A phenylalanine, flanked by an arginine and a proline, sits in a loop of today's target, the transcription antitermination protein NusB from Candidatus Coatesbacteria.

Here is the target, possibly one domain of the protein: MTRRRLARESALQMLYQAELAGADGVRESYWSTRFPHPEVVEFADRLVERYFADPERIDGLVRENLENYRLERLGHIERALLRAALAEMLEGETPARVVIDEAVEIGRDYAGEEAVAIVNAVLDRAARKLGLL

And here is our starting binder, a nanobody: QVQLVESGGGLVQAGGSLRLSCAASGYTIRIIQVGWYRQAPGKERELVAGIQKYEGDTYYADSVKGRFTISRDNAKNTVYLQMNSLKPEDTAVYYCAAIPLFGEEDLYWGQGTQVTVSS

Modelled complex:
């Protein structure tokens, strides 16, 4: 559990940096200054790779479930968190409730309660539309 | 921001021990890793030992395995490096460094503490 939490936080950070500074070499740059357990690297890299395999689908799911918000108006942390969480949900190996609960807790730690409300609402709606809840 | 203050350096004879401390303050950014680096005169700074925030997973350079132990006291917001069986080649300025979660790819560095091992 703790290693998976660190992996989800690492994926969040890599997606955040890819948006701000470009995707080229983001994984190499991110890991080059760190000493994570191999399980953390494998899990985090898998989430990042899944997002970049079909970013239009994942961003589309976010847009569909934002209602009166535009994707471009989300904070960078909220957007990266949603992208990582939806990548994990679409993989199908982690129960959607667990993915949502983890995203909410990470969001509380790094983005605050207002962001948590948005993240929780978007992920809950997306999971229900996908038949995962 | 994060401020890091090292202490515990000094002069010691070969075979002796020292314990370095790295006290963090201004810790509002969630730091996920802390490492000890050292730099001997004329050499590049090298990672010696590291510790992760959550499970306490640790890293040691081959040159210090079995002699150095890194640990963390979360209540004191402090990371320690216990250095045993010191050798003259361990002589260096020792720095602690912190890796934040967001916003910066650079490490936060302390000012360093001198360790000198006499033969």

Numbering runs sequentially along each chain, with no antibody scheme. Every structure and outcome you will see is a computer prediction, and none is measured. Each candidate makes swaps in the reference, our best binder so far. We begin with a design that has no reliable pose.

## Positions 50 and 105

G50E/E105D scores below the reference. The swaps add a charge in CDR2 and shorten an acidic side chain in CDR3. Neither design docks convincingly, so contacts cannot tell us why.

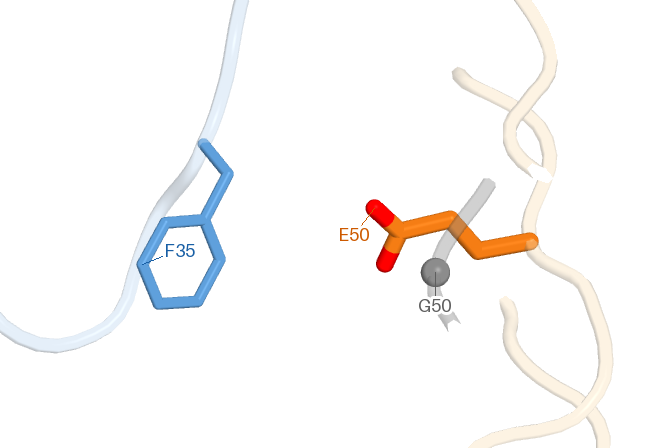
G50E near target Phe35, with old side chains in gray, new ones in orange and target residues in blue. Dashes in these pictures mark polar contacts in a single prediction; the text counts only contacts that most of the models share.

## Positions 100 and 101

P100V/L101I scores above the reference and replaces it. We now have a pose: in CDR3, Val100 grazes the target's Gln13, while Ile101 rests against its Glu9 and Tyr110. Removing proline may free the loop to fit these helices, though the two swaps cannot be separated.

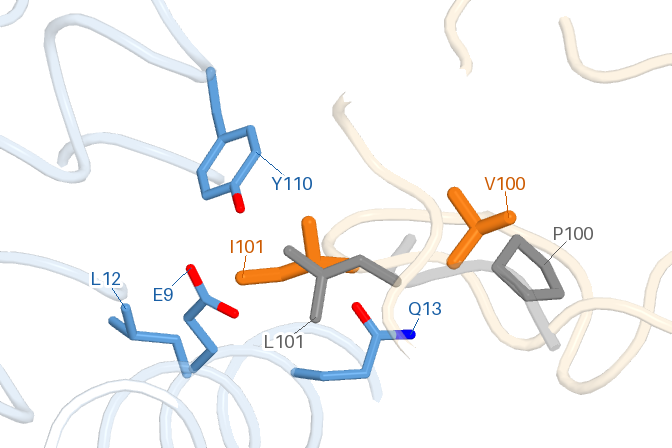
P100V/L101I with target Glu9, Leu12, Gln13 and Tyr110.

## Position 31

I31H is predicted to strengthen binding, and we keep it. Neither side chain holds a steady contact from this CDR1 position, so the effect looks indirect. The pose shifts: binder Lys53 and Tyr54 reach target Met1, and binder Ile99 reaches Thr33. Meanwhile binder Ile32 leaves target Leu6, and Tyr54 leaves Thr2 and Arg5.

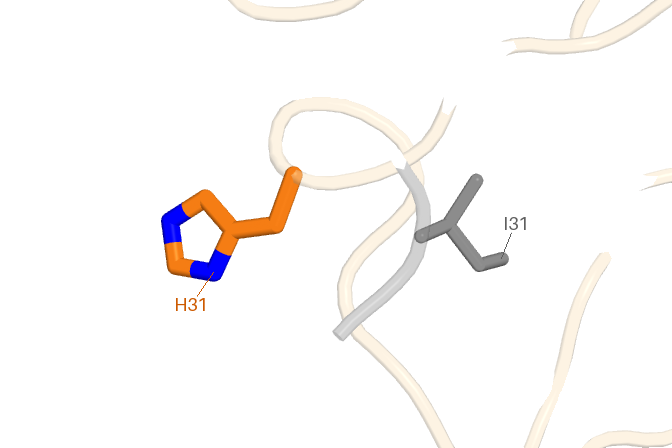
I31H, with the old binder laid onto the new pose.

## Position 50

With G50P, the score falls far below the reference. Glycine only brushes target Phe35, and proline presses against it. But binder Gln33 loses target Arg34, and Lys53 and Tyr54 lose Met1. Despite new contacts with target Thr2 and Gln13, filling this space seems to unseat the binder.

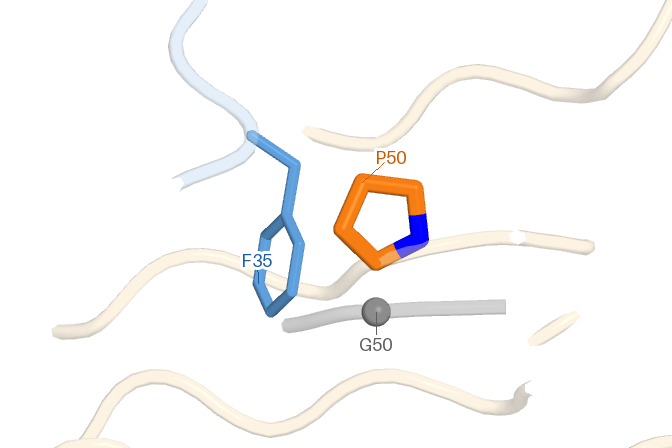
G50P beside target Phe35.

## Position 105

E105S scores above the reference and is carried forward. Glutamate lies against target Ser29 and hydrogen-bonds to it. Serine bonds to that residue's backbone and keeps the main-chain bond to target Thr33. Binder Gly103 also gains a backbone bond to target Gln13, so the smaller side chain may let CDR3 settle closer.

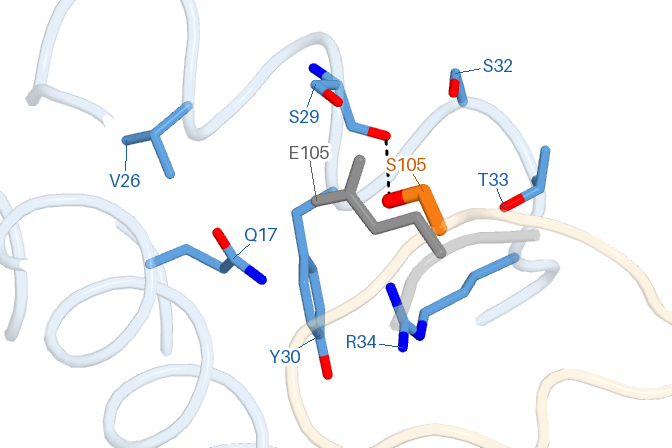
E105S among target Gln17, Ser29, Thr33 and Arg34.

## Positions 102 and 105

F102S/S105D is predicted to weaken binding sharply, and no dependable pose survives. Binder Phe102 nestles among the target's Leu12, Gln13, Tyr16, Ile77 and Tyr110, a largely nonpolar patch that serine cannot cover. Aspartate also puts a charge where Ser105 meets target backbone, so either swap could be costly.

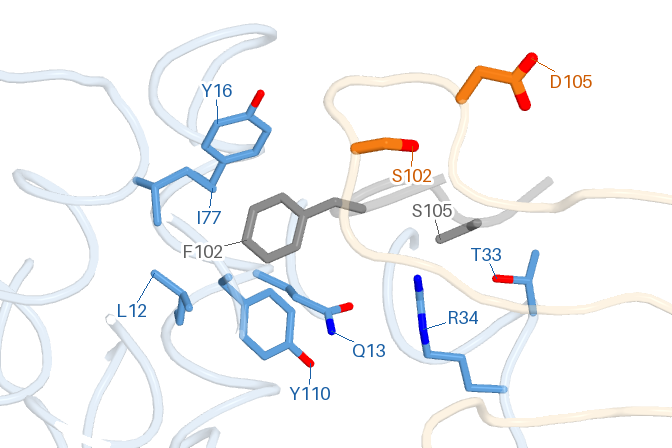
F102S/S105D with target Leu12, Tyr16, Thr33, Arg34 and Tyr110.

## Positions 99 and 102

I99Y/F102S scores far below the reference. Again the ring at 102 is gone, and so is the pose. That repetition casts suspicion on Ser102, but tyrosine may also crowd the spot where binder Ile99 lies against target Thr33 and Arg34.

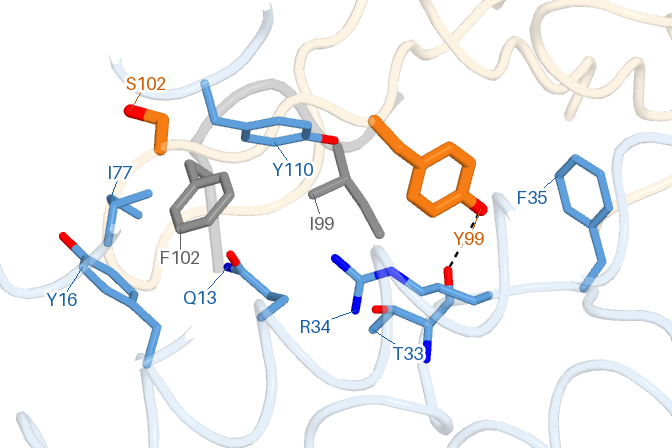
I99Y/F102S with target Tyr16, Thr33, Arg34 and Tyr110.

## Positions 104 and 105

For E104D/S105E, the prediction is much weaker binding. Binder Glu104 bonds through its backbone to target Arg34, and Ser105 bonds to Ser29 and Thr33. Neither replacement keeps a steady contact, and the backbone bond from binder Gly103 to target Gln13 goes too. We already know glutamate fares worse than serine at 105, and Asp104 may add to the cost.

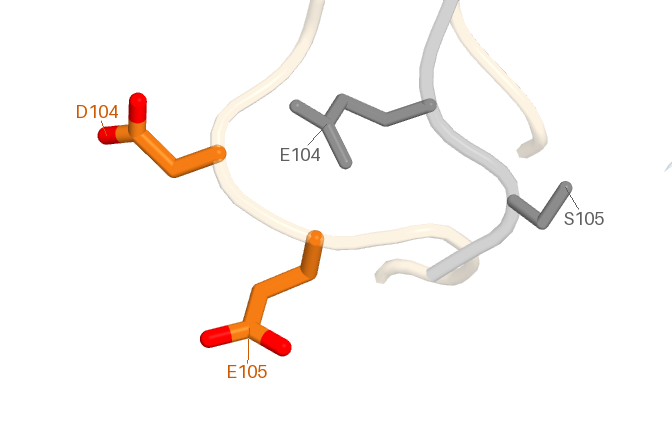
E104D/S105E, with the old binder laid onto the new pose.

## Position 50

G50F lands far below the reference. The new ring meets target Phe35, but binder Gln33 loses its own hold there, and Lys53 and Tyr54 come off target Met1. A new hydrogen bond from Tyr54 to target Glu9 does not compensate. As with proline, added bulk appears to displace useful contacts.

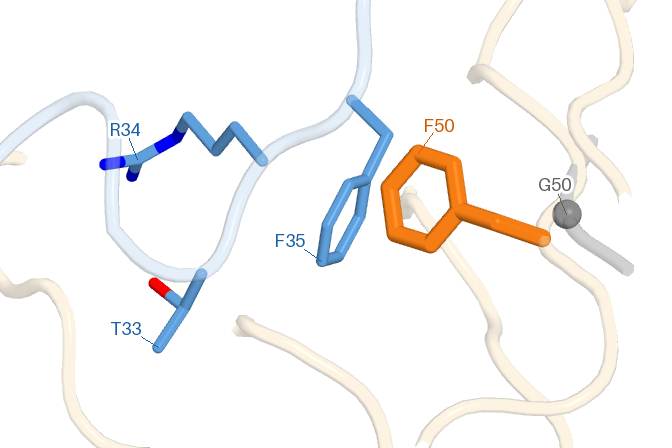
G50F with target Thr33, Arg34 and Phe35.

## Position 33

Q33E is predicted to weaken binding. Like glutamine, glutamate in this CDR1 position leans on target Phe35, and it adds a salt bridge to Arg34. Yet while binder Asp57 gains target His37, Lys53 and Tyr54 again lose Met1. The attractive charge pair may come at the expense of the wider fit.

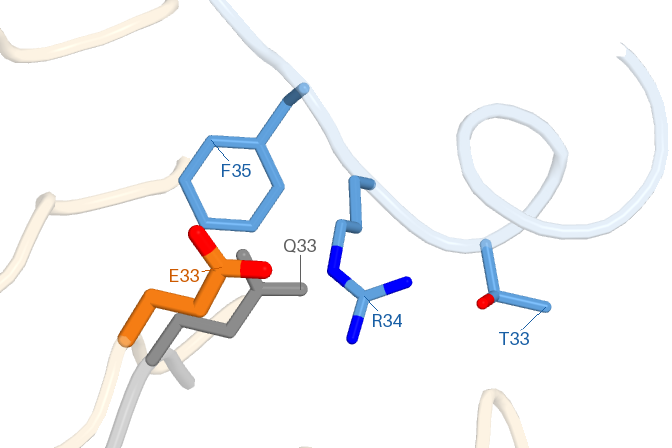
Q33E with target Thr33, Arg34 and Phe35.

## Positions 57 and 105

D57S/S105R scores far below the reference, with no trustworthy pose. Serine cannot make the salt bridge that binder Asp57 forms with target Arg3. Arginine, for its part, brings bulk and positive charge close to target Arg34, in place of a compact hydrogen-bonding serine. Both could matter.

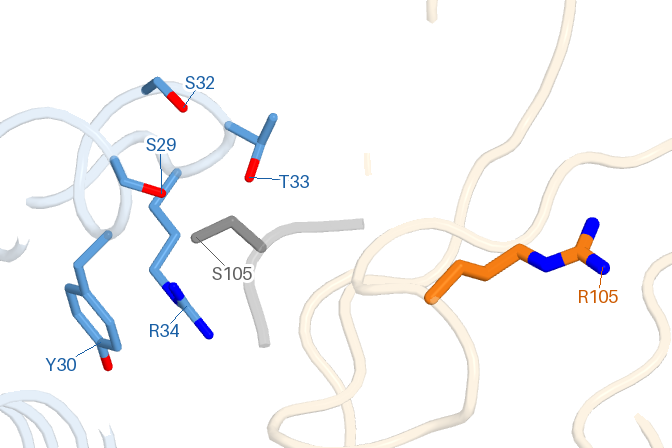
S105R laid onto the earlier pose, near target Ser29, Thr33 and Arg34.

## Positions 59 and 102

Predicted binding weakens greatly with Y59K/F102L, and the pose becomes uncertain. Two binder rings disappear together: Tyr59 from target Phe35, and Phe102 from the patch around target Tyr16 and Tyr110. Leucine stays hydrophobic but offers less surface. We cannot say which loss costs more.

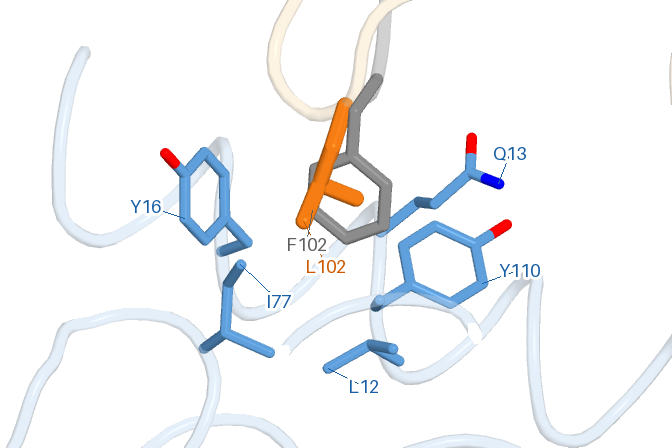
F102L with target Leu12, Gln13, Tyr16, Ile77 and Tyr110.

## Position 103

G103M scores far below the reference. The glycine backbone hydrogen-bonds to target Gln13 and Gln17, whereas methionine makes no lasting contact. Binder Ile101 gains packing on the helices, but packing on target Met1, Arg3 and Thr33 is lost. This stretch of CDR3 probably needs glycine's small size or flexibility.

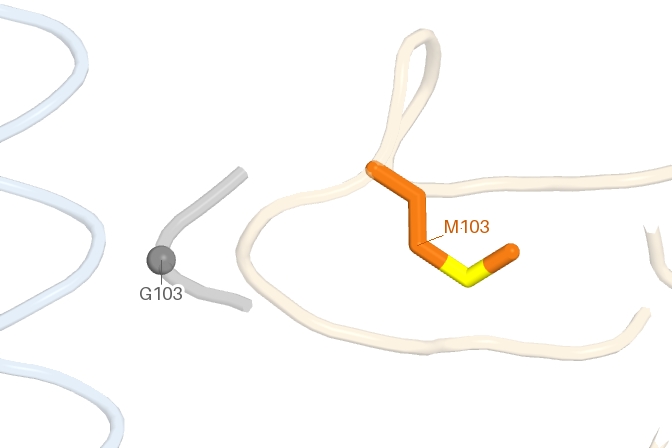
G103M, with the old binder laid onto the new pose.

## Position 34

V34I scores level with the reference, which stays. Both side chains only skim target Phe35 from CDR1, so the extra carbon apparently has little to offer the interface.

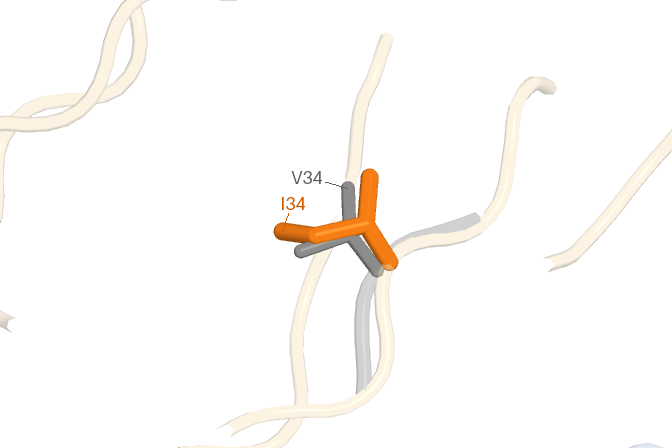
V34I, with no target residue close enough to draw.

## Positions 56 and 102

G56I/F102W is predicted to strengthen binding and becomes the reference. Where glycine hardly reaches target Met1, isoleucine sits against both Met1 and Leu6. Tryptophan meets the same target residues as phenylalanine, with a broader ring. Binder Asp57 loses packing on target Arg3 but keeps the salt bridge. Greater nonpolar coverage is a plausible explanation, at either site or both.

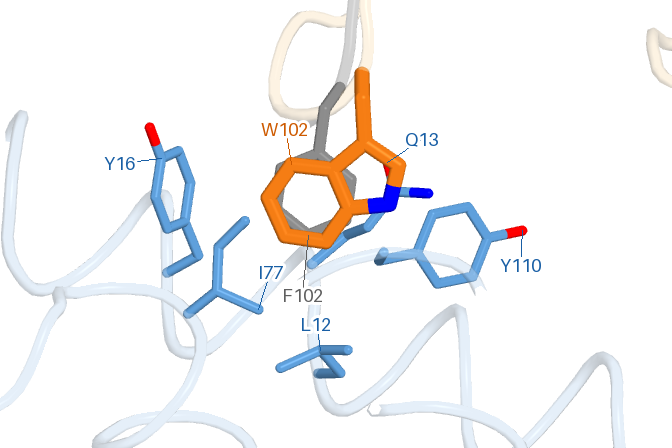
F102W with target Leu12, Gln13, Tyr16, Ile77 and Tyr110.

## Positions 57 and 107

D57E/L107R drops far below the reference and has no credible pose. Binder Asp57 pairs with target Arg3 and touches His37, and glutamate keeps that charge with a longer reach. Arginine replaces the nonpolar Leu107, which rests on target Thr33. Altered geometry, added charge or both may be responsible.

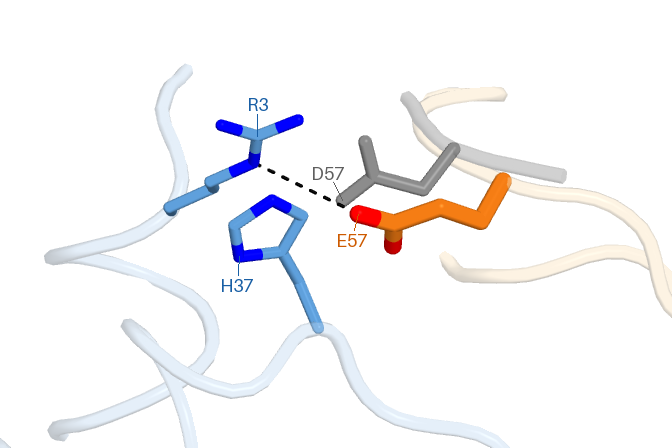
D57E near target Arg3 and His37.

## Position 56

I56N is predicted to weaken binding substantially. Isoleucine covers target Met1 and Leu6, while asparagine, similar in size but polar, finds no steady partner. Binder Tyr54 moves from Met1 to Thr2 and Leu6, and Ser105 loses its bond to target Gln17. This single swap argues for a hydrophobic side chain here.

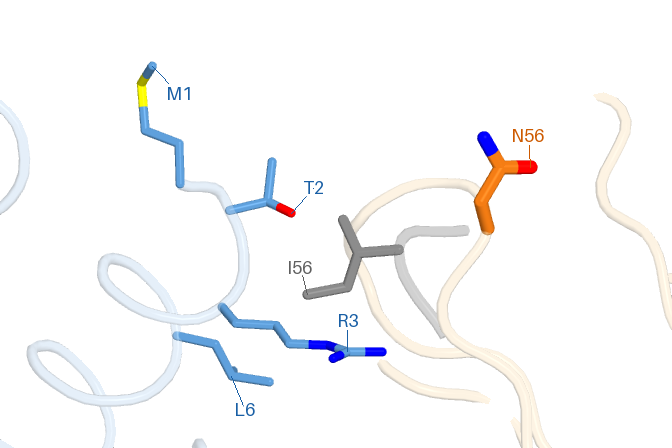
I56N with target Met1, Thr2, Arg3 and Leu6.

## Position 57

D57W scores below the reference. Tryptophan spreads over target Phe35, Pro36 and His37 and hydrogen-bonds to the Phe35 backbone, but gives up the salt bridge to Arg3. Binder Ser105 also trades target Gln17 for the Ser29 backbone. The added packing does not seem to repay those losses.

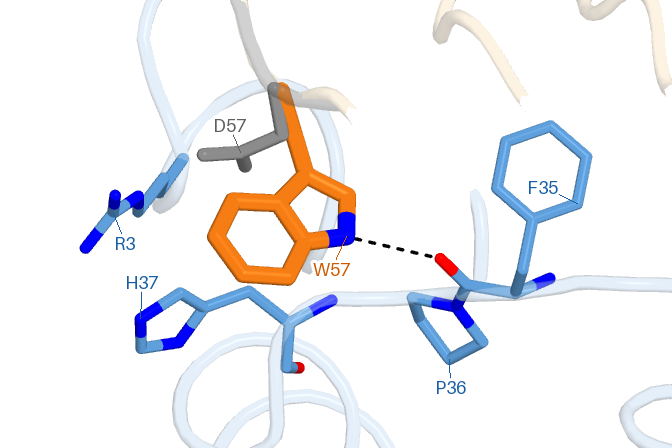
D57W with target Arg3, Phe35, Pro36 and His37.

## What this target wants

Our best design is the G56I/F102W candidate, which also carries P100V/L101I, I31H and E105S. It scores far above the start, with a confidently predicted interface.

Here is its sequence: QVQLVESGGGLVQAGGSLRLSCAASGYTIRHIQVGWYRQAPGKERELVAGIQKYEIDTYYADSVKGRFTISRDNAKNTVYLQMNSLKPEDTAVYYCAAIVIWGESDLYWGQGTQVTVSS

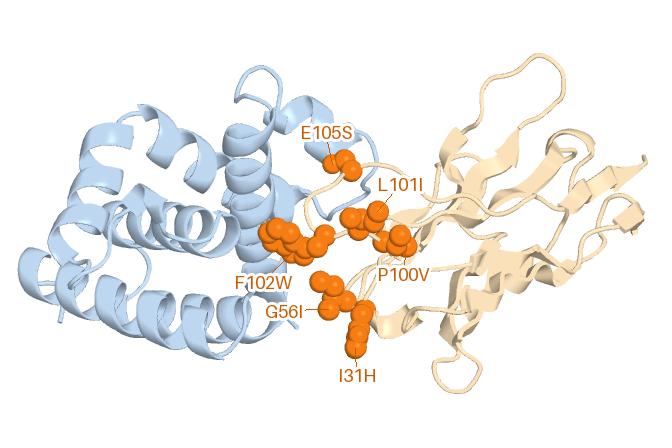
The final complex, with the target in pale blue, the binder in pale orange and changed side chains as orange spheres.

On the target's helices, the predictions favor a large aromatic at binder position 102, against Leu12, Gln13, Tyr16, Ile77 and Tyr110. They favor glycine at 103 and a small, neutral serine at 105. Together with binder Glu104, these form hydrogen bonds to target Gln17, Thr33 and Arg34, many through backbone, while binder Ile99 and Leu107 rest on Thr33.

Near the target's N-terminus, they favor a hydrophobic residue at 56 for Met1 and Leu6, and aspartate at 57 for Arg3. Binder Tyr54 also covers Met1, and Lys53 pairs with target Glu9 and bonds to Tyr110. Our opening phenylalanine, target Phe35, is cradled by binder Gln33, Leu47 and Tyr59, and the models prefer neutral glutamine at 33 and glycine at 50.

So avoid bulk at 50 or 103, a polar residue at 56, and charge at 105. Be wary of losing the ring at 102, although that was only tried alongside other swaps. And judge every new contact by what it displaces, because here an extra ring or salt bridge can come with weaker predicted binding.